The surface this binder covers is a patchwork of helices and loops, where nonpolar side chains lie among polar ones and exposed backbone. It belongs to a LuxR-family two-component transcriptional regulator from Chitinophagaceae, and the binder is a helical miniprotein of 67 residues.

Target sequence: MISTAIRILIGDDHPLVTEGLSTLLSERKHLVIAGKAATGKEVLELVKTVPANVLLLDVNLPDMSGIDICLQSKKLCPELYILGLSNFSERSIILNMLHNGASGYLLKSVSIQEMVNAIEVVASGGIYLSKDAQQLLTHQEVFGPNEKPILTAREKEVLELIIQGLTSPQVATRLHISPLTVESHRKSLMQKFKANNAAVLVRKATEWGFA

Starting binder: SAEEVEEFLERLFIEVMTAANRAAKEAIKEYGGSPEERRRIRSEHIEAGLALYLELQRRIREEAARQ

Here is the predicted structure of the unmutated complex.
Amino acid sequence: MISTAIRILIGDDHPLVTEGLSTLLSERKHLVIAGKAATGKEVLELVKTVPANVLLLDVNLPDMSGIDICLQSKKLCPELYILGLSNFSERSIILNMLHNGASGYLLKSVSIQEMVNAIEVVASGGIYLSKDAQQLLTHQEVFGPNEKPILTAREKEVLELIIQGLTSPQVATRLHISPLTVESHRKSLMQKFKANNAAVLVRKATEWGFA
Amino acid sequence: SAEEVEEFLERLFIEVMTAANRAAKEAIKEYGGSPEERRRIRSEHIEAGLALYLELQRRIREEAARQ
């Protein structure tokens, strides 16, 4: 339950993004767009001069990194909740945003409903990360491409059979599971090894010693 | 039930990290001075929360895989 409106600042240098978010978020009566900025310097000026609860901050602005803007914004307004936005992210960027005081991190591709939920969570003092951002933090992908992927027992079994050359139906038959379940495991394996096809998956898995 | 486990882990992540954030804010109130000290304190709590979550995730996934 929210007794007062959540006042939002938007920092993004793409007019379609700022106007699109402003329009869609304003459809909710409890959300108010209090200001928009296209540069890091403009964001910091808004943070200093405009009362707001949440800053939606593009981590890539033309004059300053979002990591620096986040740190400076929290110095200027310790009570401000900051949600980072990006089209693509790395573990180190997400961690540094959190270290510098951000309350969350989203890919710009998330639905408007997920963005509204994230705003509500952080305005209530929580931490919110989109699923992709959580996966980057929890799968240890950022401290180097040389960290061995962590597999479930079932993922290991599926991977071993894929390395042996079995097709998804053959894997399903061998393990007594549905072909849809095998495809789900293949998708997870592809993601964990950052592979876009089976040949790349087999090569990377062999390099890590899963063969 | 693998989908149920992953949905639970997503909720658990939010709870653990929110608790870490809250603990960091309390520690900063009590021990924080300079902006650098506040960042250090926050970083320690965020990293501790993440480390705790990763251990819980590992154990829960291992338990689910045995079934």

The binder's first helix follows the target's loop from Gly125 to Leu129 and reaches the helix bearing Gln134, Leu137 and Thr138. Its second helix runs from the target's Lys75 past His99 to Thr138. Swapped residues always belong to the binder, and all residues numbered above 67 belong to the target. Every structure and binding effect described here is computed, not measured. Each mutant is made from, and compared with, the best design so far, called the working design.

The first mutant changes Lys25 to Gln and Glu47 to Tyr. Lys25 only grazes the target's Tyr81, while Glu47 rests against His99 and hydrogen bonds to it. Predicted binding is reduced, and the starting binder remains the working design. No reliable bound arrangement emerges, so the new contacts are unknown. A bulky ring may fit poorly beside His99, but either swap could be responsible.

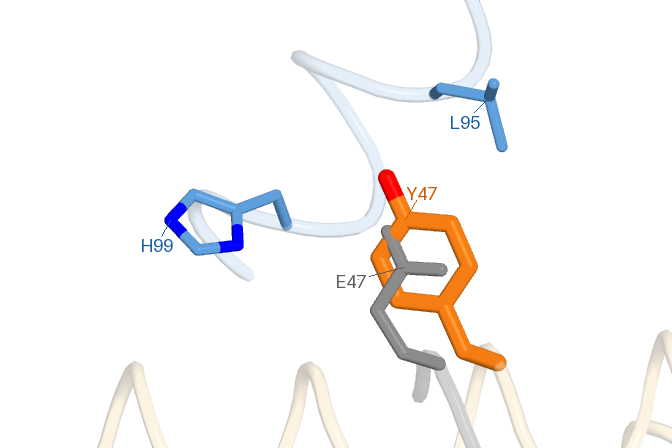
Glu47 to Tyr near the target's Leu95 and His99, with the old side chain gray, the new one orange and target residues blue. Throughout, dashed lines are the polar contacts of just the one model drawn; the text counts only contacts that most of the models share.

The next swap is Arg39 to Pro. The arginine lies against the target's His99 and hydrogen bonds to Asn100. The change is predicted to be neutral and is not kept. Proline gives up both contacts and meets Leu71 instead, so the arginine appears replaceable, perhaps because the new nonpolar contact offsets the loss.

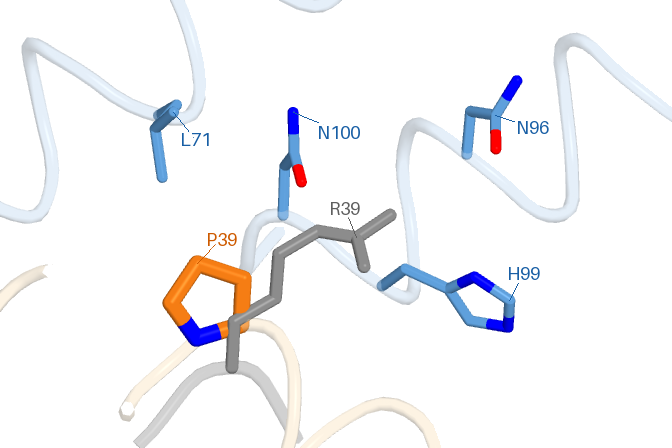
Arg39 to Pro, with the target's Leu71, Asn96, His99 and Asn100.

Changing Arg39 to Gln and Glu47 to Asp shortens two side chains that touch the target's His99. Computed binding goes up, and this mutant becomes the working design. Gln39 reaches Leu71 while keeping the hydrogen bond to Asn100, and Asp47 still bonds to His99. Elsewhere, the binder's Glu36 gains a salt bridge to Lys75, although Glu10 loses packing against Lys131 and Thr18 loses its bond to the Ile127 backbone. Shorter polar groups may make their bonds at less cost in flexibility, but neither swap can be credited alone.

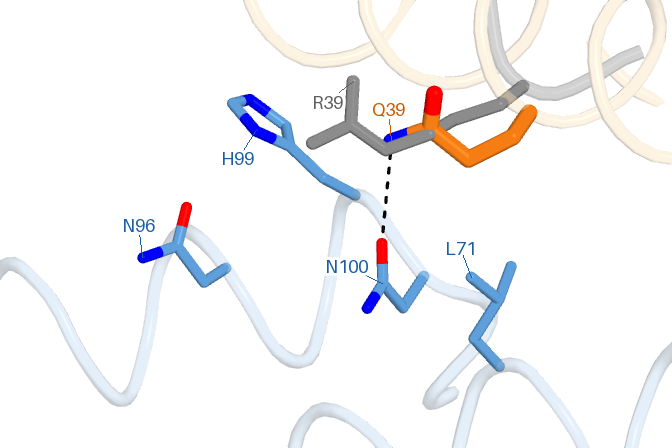
Arg39 to Gln among the target's Leu71, Asn96, His99 and Asn100.

Another mutant replaces two aromatic rings, changing Phe13 to Val and Tyr53 to Leu. Phe13 nestles among the target's Leu129, Gln134, Leu137 and Thr138, and Tyr53 leans on Thr138. The pair is predicted to be deleterious. Leu53 still meets Thr138, but Val13 reaches only Gln134. Valine is probably too small for this largely nonpolar patch, and new contacts from the binder's Ile14 to Leu129 and Ile46 to Leu98 do not make up the difference.

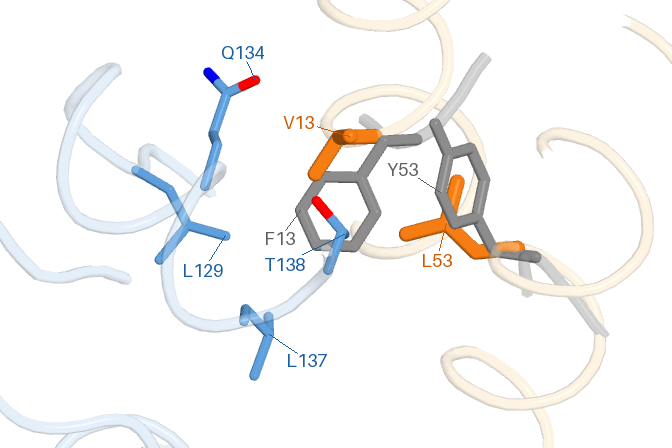
Phe13 to Val and Tyr53 to Leu, with the target's Leu129, Gln134, Leu137 and Thr138.

A single swap, Tyr53 to His, again alters the ring resting on the target's Thr138. Predicted binding is improved, and His53 joins the working design. The histidine hardly reaches Thr138, while the binder's Ile14 gains contact with Leu129. The smaller ring may let the helices settle differently, though its own contacts do not explain the gain.

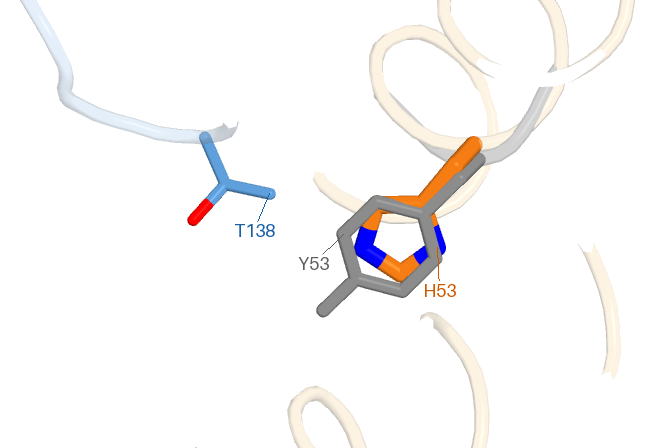
Tyr53 to His beside the target's Thr138.

On the first helix, Ile14 is changed to Leu and Asn21 to Ala. Ile14 touches the target's Leu129 and Gln134, while Asn21 lies against Ile127 and hydrogen bonds to the Gly125 backbone. The combination is predicted to be beneficial, and both swaps are carried forward. Leu14 keeps the same partners, and Ala21 retains only Ile127. The binder's Met17 regains contact with Ile127, and Thr18 again rests on Gly126 and bonds to the Ile127 backbone. Both new residues favor helices more than the old ones, and together they may seat this helix more snugly against the loop.

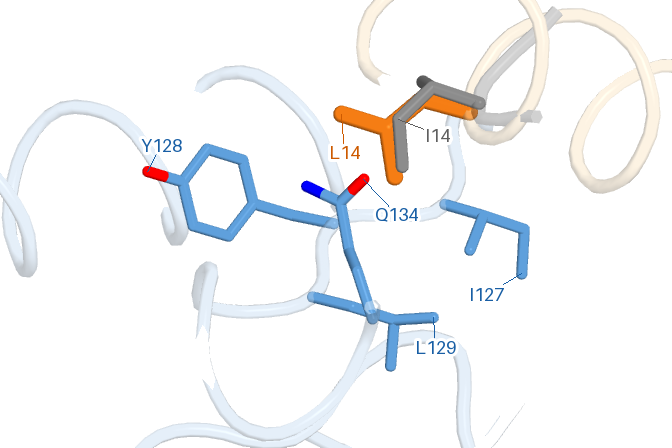
Ile14 to Leu, with the target's Ile127, Tyr128, Leu129 and Gln134.

The following mutant changes Thr18 to Ser and Ala21 to Arg, at positions that rest on the target's Gly126 and Ile127, respectively. Computed binding goes down sharply. Ser18 keeps the bond to the Ile127 backbone but loses Gly126, and Arg21 still touches Ile127. The binder shifts, however, and its Arg42 loses the hydrogen bonds to the backbone of Leu98 and Ala102. Crowding by the long arginine at position 21 is a plausible cause, though losing threonine's methyl group may also matter.

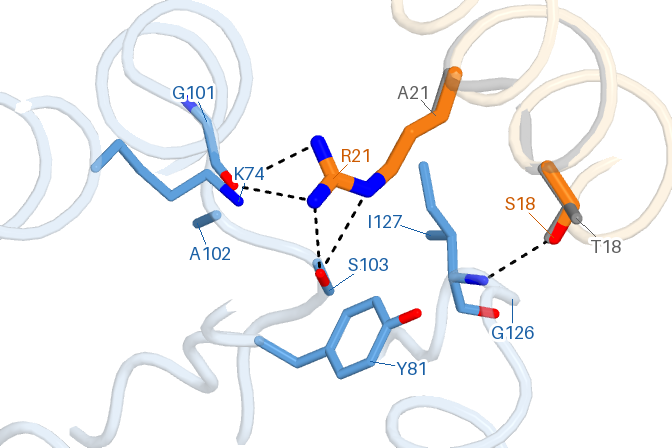
Ala21 to Arg and Thr18 to Ser, with the old binder laid onto the new pose near the target's Tyr81, Ala102, Gly126 and Ile127.

On the second helix, Leu50 becomes Phe and Gln57 becomes Arg. Leu50 contacts the target's Leu137, and Gln57 hydrogen bonds to the Thr138 backbone. These swaps are predicted to be very harmful. Phe50 touches Arg91 as well as Leu137, while Arg57 lies against Thr138 without the hydrogen bond. The lost bond or the ring's extra bulk may outweigh the added contact.

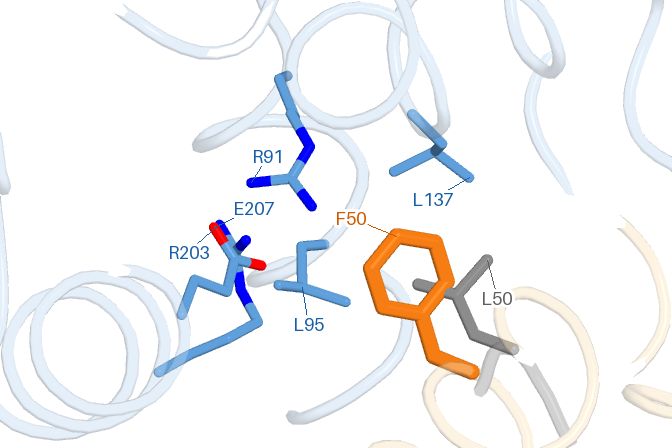
Leu50 to Phe, with the target's Arg91, Leu95, Leu137, Arg203 and Glu207.

Changing Lys25 to Gly removes a side chain that now forms a salt bridge with the target's Glu79. Predicted binding is essentially unchanged, and the working design keeps its lysine. Glycine makes no lasting contact with the target. The bridge apparently adds little, as is common for charge pairs exposed to water.

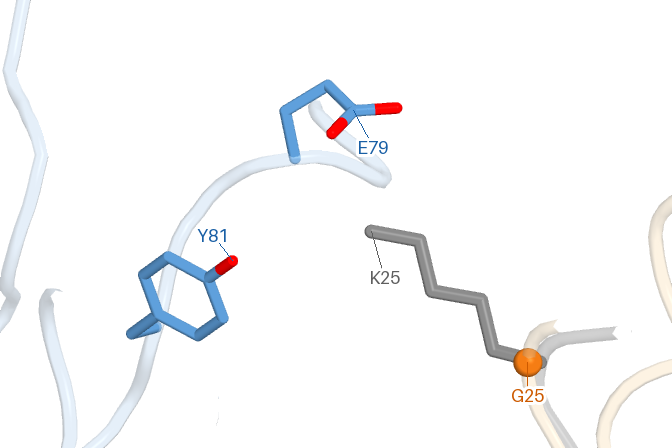
Lys25 to Gly near the target's Glu79 and Tyr81.

Next, Glu36 is changed to Ser and Ile46 to Val. Glu36 by now only brushes the target's Lys75, whereas Ile46 sits against Leu98 and His99. Computed binding goes down. Ser36 has no steady partner, and Val46 keeps both of isoleucine's. The binder's Arg42, however, leaves Gly101, loses its backbone bonds to Leu98 and Ala102, and approaches the like-charged Lys74. That rearrangement probably explains the decline, whichever swap causes it.

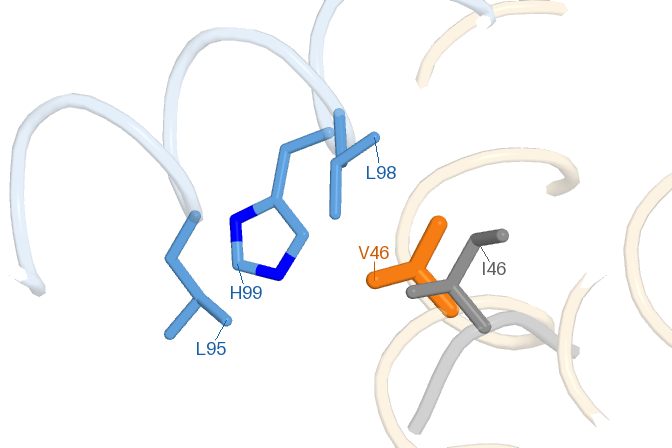
Ile46 to Val, with the target's Leu95, Leu98 and His99.

The swap of Leu14 to Gln puts a polar group where leucine meets the target's Leu129 and Gln134. It is predicted to be deleterious. Glutamine trades that packing for contact with Tyr128 and a hydrogen bond to the Leu129 backbone. Burying an amide means stripping away its water, so the bond may be a poor exchange for nonpolar packing.

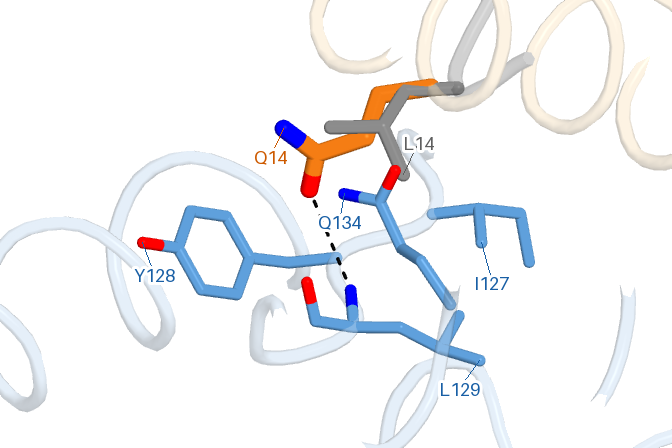
Leu14 to Gln among the target's Ile127, Tyr128, Leu129 and Gln134.

Two conservative swaps come together in Met17 to Leu and Asp47 to Asn. Met17 lies on the target's Ile127, and Asp47 both rests against His99 and hydrogen bonds to it. Predicted binding is greatly reduced. Leu17 still meets Ile127, and Asn47 keeps the bond but not the packing. The binder's Phe13 also loses Leu129, and Ile46 loses Leu98. Branched leucine may fit less well than flexible methionine, or His99 may prefer a charged partner.

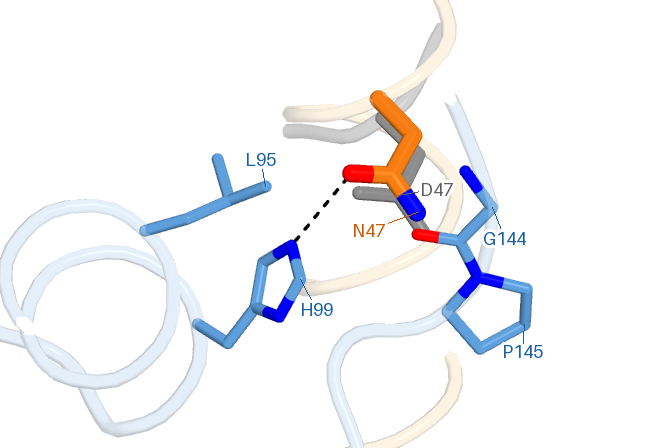
Asp47 to Asn, with the target's Leu95, His99, Gly144 and Pro145.

Arg22, which only skims the target's Ser124, Gly125 and Gly126, is changed to Pro. Computed binding falls steeply. Pro22 has no stable target contact, and on the other helix Gln39 loses Leu71 and Ile46 loses Leu98. Proline cannot donate a backbone hydrogen bond and probably distorts the first helix. The tolerated Pro39 lies near the start of its helix, where proline is generally less disruptive.

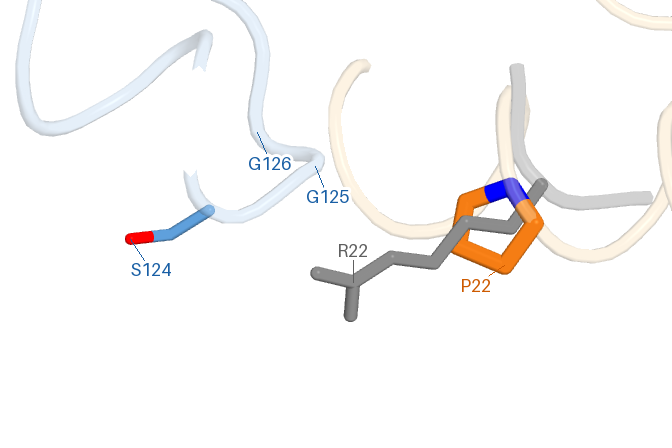
Arg22 to Pro beside the target's Ser124, Gly125 and Gly126.

Another pair changes Thr18 to Leu and Ser43 to Asn. Thr18 rests on the target's Gly126 and bonds to the Ile127 backbone, while Ser43 touches His99. The mutant is predicted to be strongly deleterious. Leu18 cannot make that bond and scarcely reaches Gly126. Asn43 and Gln39 gain bonds to the His99 backbone, but Gln39 loses Leu71 and Asn100, and the binder's Pro35 loses Lys75. The larger side chains may unsettle the fit of both helices.

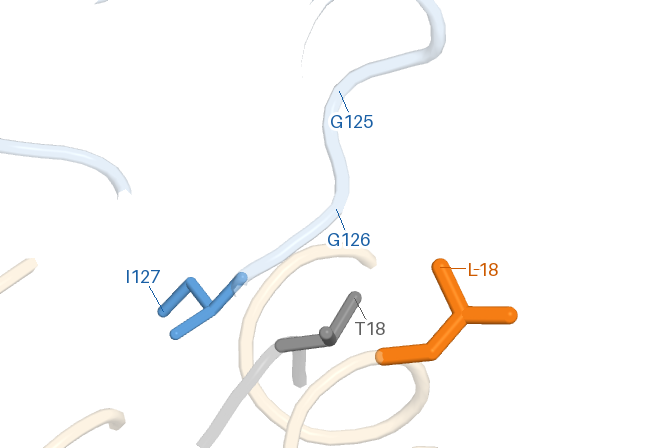
Thr18 to Leu against the target's Gly125, Gly126 and Ile127.

Changing Lys25 to Trp and Asp47 to Ser removes the charges facing the target's Glu79 and His99. The pair is predicted to be harmful. Trp25 lies against Pro78 and Glu79, while Ser47 makes only faint contact with His99, although the binder's Gln39 and Ser43 gain hydrogen bonds to that histidine. Since glycine is tolerated at position 25, losing Asp47 is a likelier cause than losing the lysine, but tryptophan's bulk could also contribute.

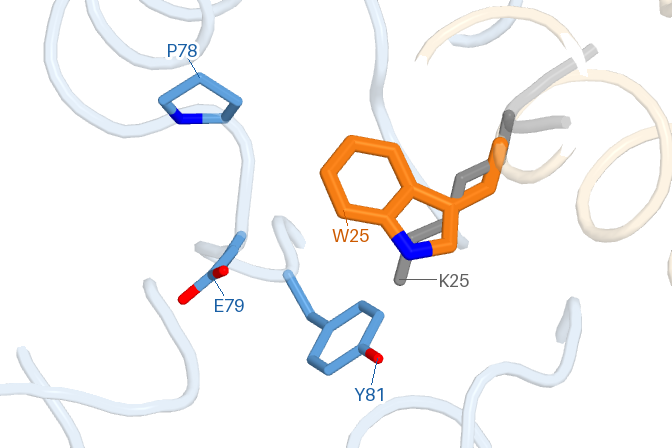
Lys25 to Trp, with the target's Pro78, Glu79 and Tyr81.

The best design overall carries Ile14 to Leu, Asn21 to Ala, Arg39 to Gln, Glu47 to Asp and Tyr53 to His. Its predicted binding is greatly improved over the starting binder's, and its interface is modelled with confidence.

Final binder: SAEEVEEFLERLFLEVMTAAARAAKEAIKEYGGSPEERQRIRSEHIDAGLALHLELQRRIREEAARQ

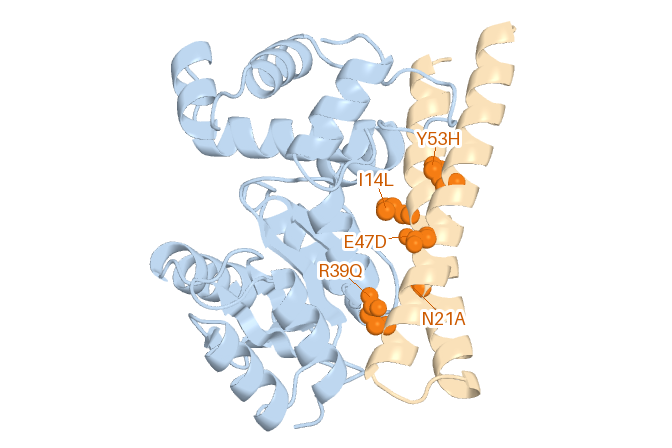
The final complex, with the target pale blue, the binder pale orange and side chains that differ from the start as orange spheres.

On the binder's first helix, the predictions favor a large nonpolar Phe13 and a nonpolar Leu14 over the target's Leu129 and Gln134, with Met17 on Ile127. Along the target's loop, they favor Thr18 bonding to the backbone and a small Ala21. On the second helix, they favor Gln39 between Leu71 and Asn100, Arg42 bonded to the backbone of Leu98 and Ala102, and a compact Ser43, nonpolar Ile46 and acidic Asp47 around His99. Farther along, they favor Leu50 on Leu137, histidine over tyrosine at position 53, and Gln57 bonding to the Thr138 backbone. Many of these preferences rest on paired swaps and remain tentative.

The predictions make little of the salt bridge from Lys25. They argue against proline in the middle of the first helix, a polar residue at position 14 and, less certainly, bulk beside the target's loop or any change that dislodges Arg42.